A phenylalanine sits just past the end of a strand in our target, where backbone available for pairing meets a hydrophobic patch. The target is a luciferase-like domain-containing protein from a Chloroflexota bacterium. Every structure and outcome here is computed, with no binding experiment behind it.

Here is the target: MLNIPQKPWSEVENELKAYREIFQEVNKAPAPPPIVVGFTFCHEDEETAKEMATKYVGNYWDSIMDHYEFQSDHLKTTKGYEYYGKFTEKIKQYGNQDVKDFFLNLQVWGTPKQCYEKVMSTREKTGSESFLAAFSFGAMPYDEVEKSMRLFAKEVLPSLKDVPAAV

And here is the starting minibinder, 82 residues long: GLKPDGRMLFFAFDKKLFKNRSDLLKALSILVDDGDEYGVVLYDDDDDDDDDGIKFAYFKLNDDGDVVLYYEDGTEADDFFN

The two are predicted to dock like this:
Amino acid sequence: MLNIPQKPWSEVENELKAYREIFQEVNKAPAPPPIVVGFTFCHEDEETAKEMATKYVGNYWDSIMDHYEFQSDHLKTTKGYEYYGKFTEKIKQYGNQDVKDFFLNLQVWGTPKQCYEKVMSTREKTGSESFLAAFSFGAMPYDEVEKSMRLFAKEVLPSLKDVPAAV
Amino acid sequence: GLKPDGRMLFFAFDKKLFKNRSDLLKALSILVDDGDEYGVVLYDDDDDDDDDGIKFAYFKLNDDGDVVLYYEDGTEADDFFN
């Protein structure tokens, strides 16, 4: 199961619980662990990492919300658009900026140590043994994507490869 | 098959980030060392494609140290970037 962290962890946990229960009932076996996706940006300087993530996750958010706003109402209730509808409801309640900031804080960005900790925290909360790092988002220039990837490969990947299986 | 044993790291990219397959392989070479095997996802928002948005493959280094892409059934993913 592929999980894109675009909603509060409490809502993700409820969906995973429901998924596991239905899978067990139908298949008479435990559900496989999910694959968790995170927009990922790694930088030696924490403040720079925050500025870059804020800019480019924000660009992604704005693009997705603009696209969603142009869909017809009946398309917004289809399964392919259902989770965007939950963000629209939250935006009405809390304002776009607050929901955008919340979305930003679900992603995996920071120093190498912070990126490692965020991947491991996500694994702990979801029971996932797999993580998908999305290094490019929001029209980030390749030069910045490459720098982030190189730092992540040098300082984060070795530690992630050493993590024992969850079972 | 080439399925991982349940522990897999995946890396996702916007297809538009790369001009061609060679540029994608150079980027993947940043991530992979001898003995590593990872997944890669390309996404493309172009609505004209039939399976639009997501293509998936695995990658590792071959004996010559070059990045190779392959599908879950073990066949080479020569058309992955097309």

That phenylalanine is F135. The binder's first strand pairs with the target from F131 to F135, and its helix rests against M149. All changes are to the binder, whose residues I call ours; other numbered residues belong to the target.

We begin with R to F at position 7 and A to S at position 12. Our loop residue R7 hydrogen-bonds to the V163 backbone and touches A165, while our A12 lies against L132 and A134 in the paired strand. The predicted outcome for binding is an improvement, and this becomes the reference, the design we build on. Our F7 nestles among V119, R123, F131 and V163, and our M8 gains a backbone bond to E129. Burying the ring plausibly helps, though the two changes share the credit.

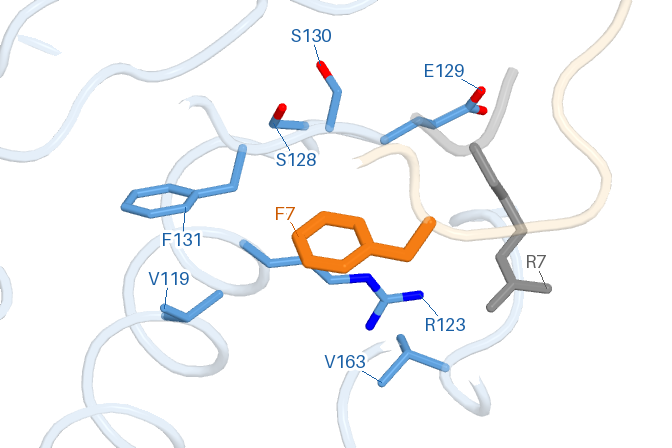
R to F at position 7, old side chain gray and new orange, with target residues including V119, R123, F131 and V163 in blue. In every panel, a dashed line is a polar contact in that particular model; some don't hold up in repeat predictions, and the text doesn't count them.

Next come F to I at position 18, a loop contact with Y142, and L to I at position 31, a helix contact with F135, M149 and L157. The thing to know about this pair is that it greatly weakens the predicted interaction. Our I18 still reaches Y142, but our I31 only grazes the target. Isoleucine branches close to the backbone and may fit this patch poorly.

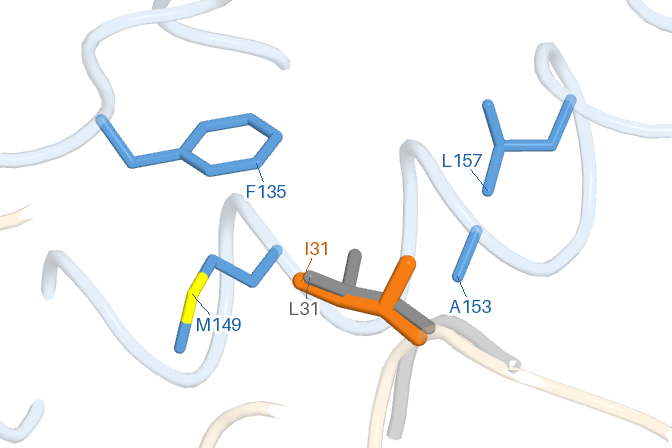
L to I at position 31, with target F135, M149, A153 and L157.

Now take F to G at position 7 and F to V at position 13, whose rings meet the V119 pocket and the F135–M149 patch, respectively. Owing to these changes, the modelled complex weakens sharply. Glycine only brushes E129 and S130, and valine makes no lasting contact. Lost hydrophobic packing is the likely cost.

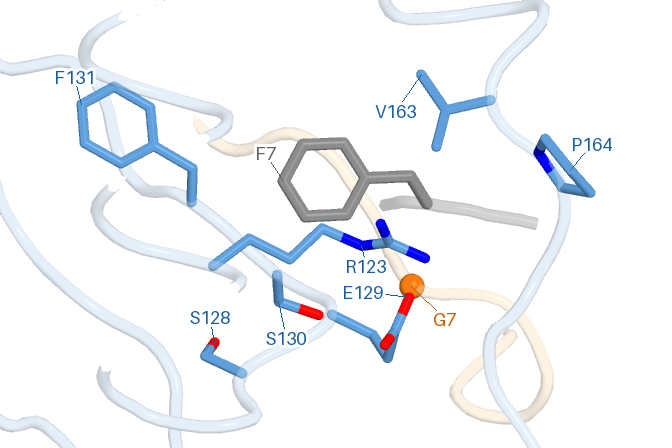
F to G at position 7, with target R123, F131 and V163.

We try S to L at position 12 and I to T at position 30. Our S12 touches L132 and pairs with A133; our I30 leans on E146, M149 and R150. Honestly, this mutant looks like a big step backward in the prediction. It cannot be placed reliably on the target, so there are no new contacts to explain why.

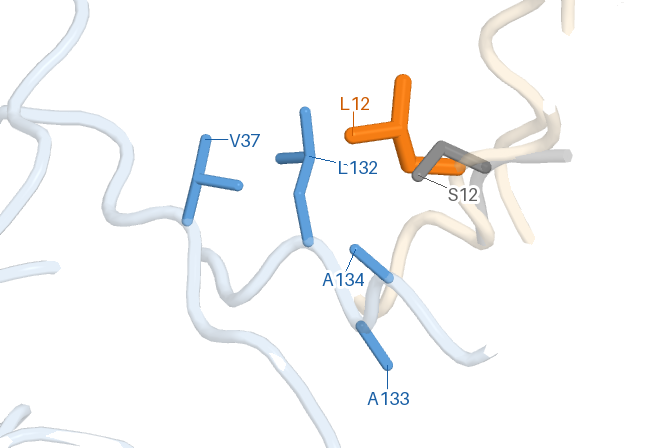
S to L at position 12, with target L132, A133 and A134.

This step combines L to V at position 17, beside S136 and Y142, with L to I at position 31, on the F135 patch. The computed outcome for binding is a steep decline. Our V17 hardly reaches S136, our I31 keeps only M149, and hydrogen bonds to S136 disappear. Both designs with our I31 fare badly, which casts suspicion on it without isolating it.

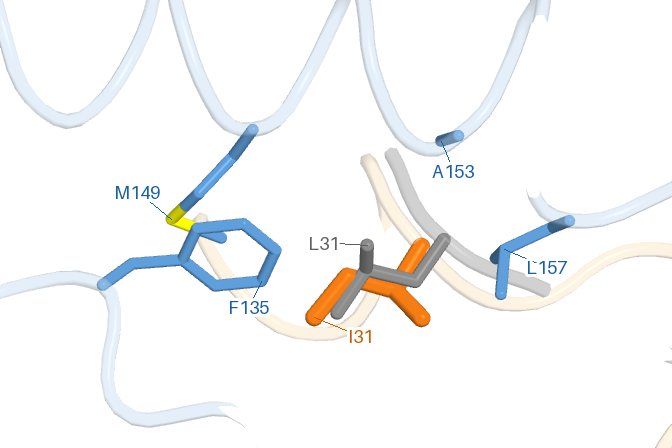
L to I at position 31, beside target F135, M149 and L157.

Consider G to D at position 6 and F to Y at position 7. Our G6 skims E129 and V163 through A165, and our F7 fills its pocket. The thing to know here is that the predicted interaction weakens. Tyrosine keeps the packing but loses the backbone bond to V163. Aspartate may restrict the loop or repel the nearby E129.

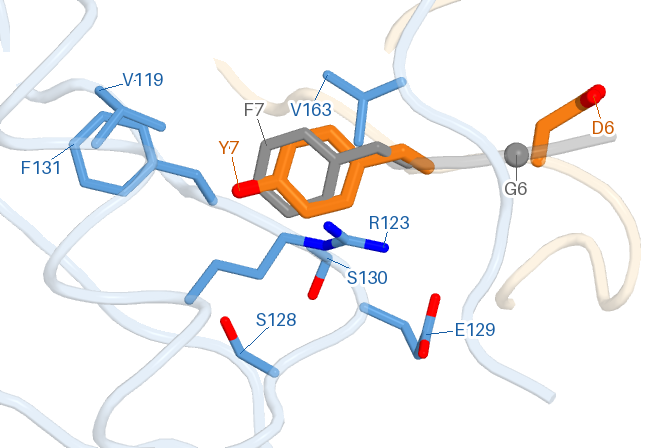
G to D at position 6 and F to Y at position 7, with target R123, E129 and V163.

On the paired strand, we make M to K at position 8, which touches S130, and F to L at position 13, which touches F135 and M149. Owing to these changes, the modelled complex strengthens, and both enter the reference. Our K8 keeps the backbone pairing and adds a salt bridge to E129, while our L13 makes only glancing contact. The complementary charge seems the likelier cause, though neither change is tested alone.

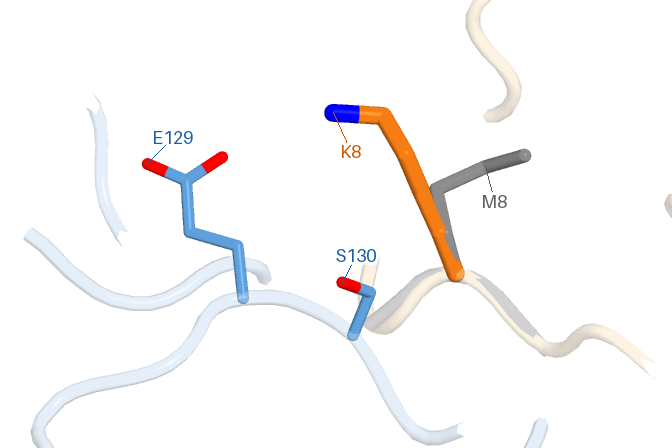
M to K at position 8, with target E129 and S130.

Then comes D to E at positions 14 and 33. Our D14 bonds through its backbone to S136, and our D33 scarcely reaches K161. Honestly, this mutant looks like a wash in the prediction, so the reference stays. The longer side chains add packing on S136 and a salt bridge to K161, perhaps too exposed to matter.

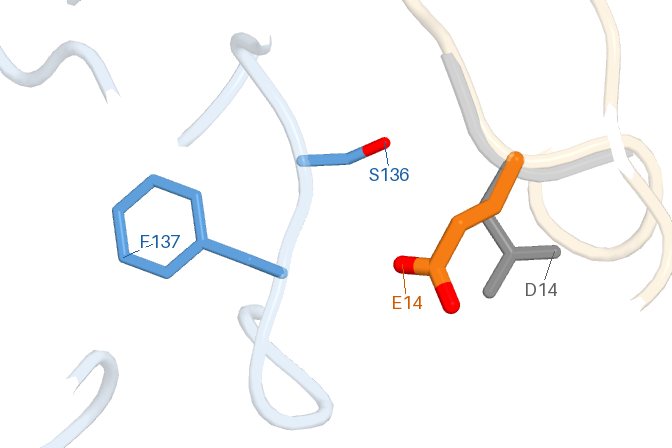
D to E at position 14, with target S136 and F137.

We change A to V at position 27, against Y142, and Y to W at position 38, loosely near L157 and K161. The expected outcome for binding is a decline. Valine reaches M149 and tryptophan meets K161, but our F18, I30 and L31 lose Y142, M149 and F135, respectively. The added bulk may nudge our helix out of place.

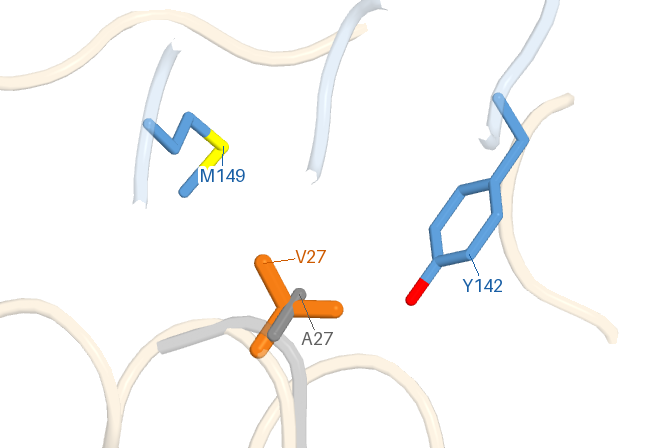
A to V at position 27, with target Y142 and M149.

Next are F to L at position 10, which covers I35, S130 and L132, and I to L at position 54, which has no steady target contact. The thing to know about this pair is that it leaves predicted binding about the same. Our L10 retains I35, L132 and the backbone pairing, so a ring seems dispensable here.

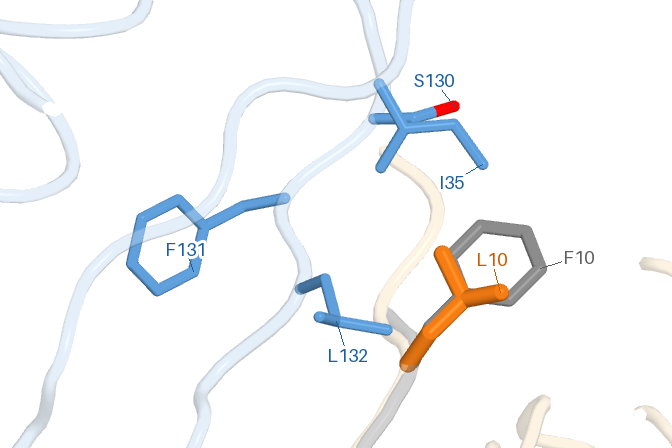
F to L at position 10, with target I35, S130 and L132.

Now we pair L to M at position 9, touching L160, with A to V at position 27, touching Y142. Owing to these changes, the modelled complex weakens. Methionine reaches further, to F131, F152 and L157, yet our I30 again loses M149 and our L31 loses F135. That recurring pattern points toward the valine.

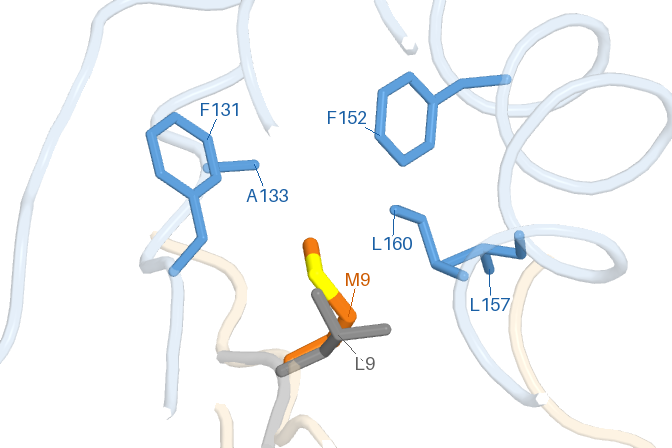
L to M at position 9, with target F131, F152, L157 and L160.

Take K to N at position 3, which holds no stable contact, and F to L at position 7, in the pocket. Honestly, predicted binding looks about unchanged. Leucine gives up V119, R123 and F131 but finds L160, while our L9 picks up F131. That repacking may compensate for the missing ring.

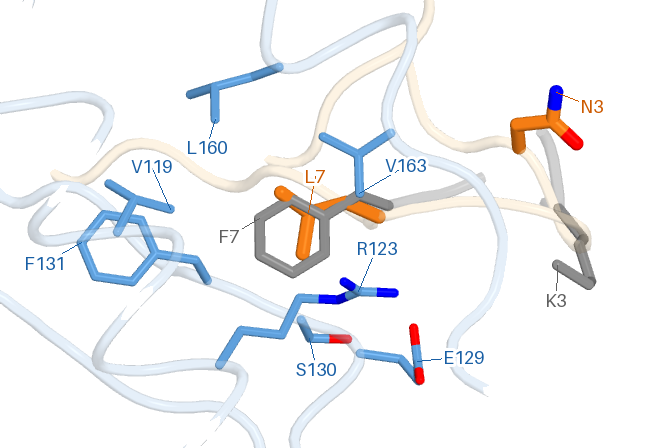
K to N at position 3 and F to L at position 7, with target F131, L160 and V163.

We make F to Y at position 7, in the same pocket, and D to E at position 36, which forms a salt bridge with K161. The computed outcome for binding is essentially no change. The salt bridge survives, and tyrosine keeps both the packing and the V163 bond. This suggests that our D6 was the trouble in the earlier tyrosine design.

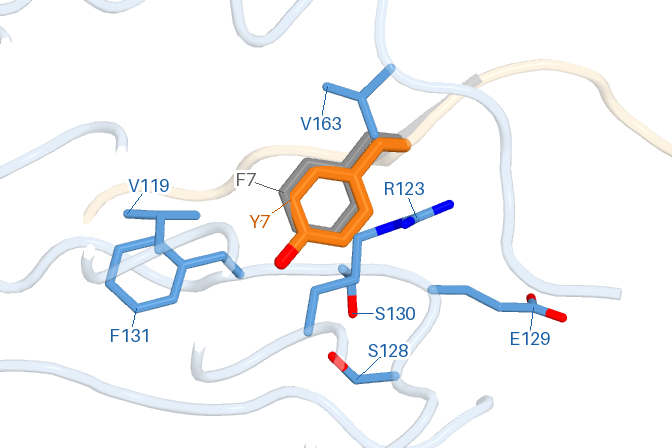
F to Y at position 7, with target V119, R123, F131 and V163.

Consider L to Y at position 9, against L160, and F to I at position 11, against A133, F135 and L157. The thing to know is that the predicted interaction hardly moves. Tyrosine adds F131 and a hydrogen bond to the L160 backbone, while isoleucine keeps only F135. Gains and losses may cancel.

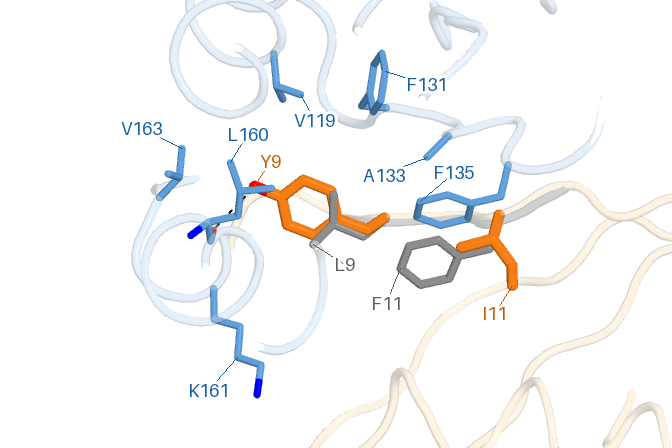
L to Y at position 9 and F to I at position 11, with target F131, F135 and L160.

We try L to I at position 9, beside L160, and Y to W at position 43, which hydrogen-bonds to the S136 backbone. With these changes, the modelled complex holds about as before. Isoleucine keeps L160, and tryptophan has no steady contact, so that hydrogen bond appears expendable.

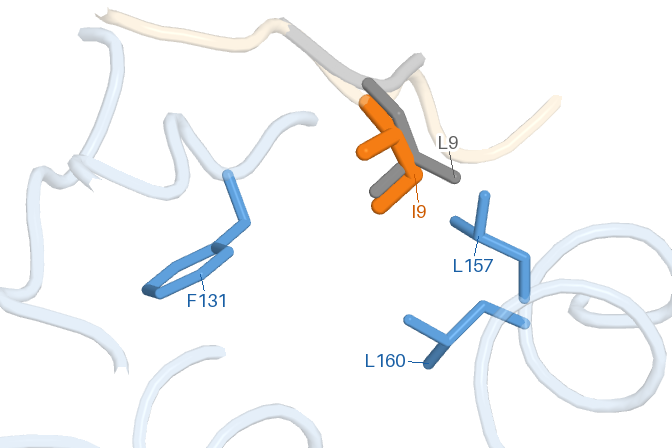
L to I at position 9, with target F131, L157 and L160.

The best design overall carries our F7, K8, S12 and L13, and is predicted to bind better than the start, with a confidently modelled interface.

Its sequence is: GLKPDGFKLFFSLDKKLFKNRSDLLKALSILVDDGDEYGVVLYDDDDDDDDDGIKFAYFKLNDDGDVVLYYEDGTEADDFFN

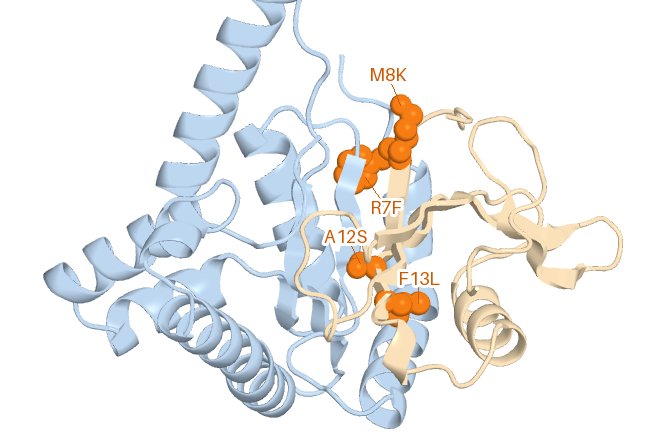
The final complex, target pale blue and binder pale orange, with side chains that differ from the start as orange spheres.

So what does this target want? The predictions favor a binder strand, positions 8 to 12, paired with the target backbone from E129 to F135. They favor a sizeable hydrophobic or aromatic side chain at position 7, a positive charge at 8 facing E129, and largely nonpolar residues at 9 to 11, with some freedom of shape. On the helix, they favor a small alanine at 27, isoleucine at 30 and leucine at 31, covering Y142, M149 and F135.

The warnings all come from paired changes, so each is tentative. The predictions disfavor aspartate at binder position 6, glycine at 7, bulk at 12, threonine at 30, and side chains that branch close to the backbone at 13, 17, 18, 27 and 31.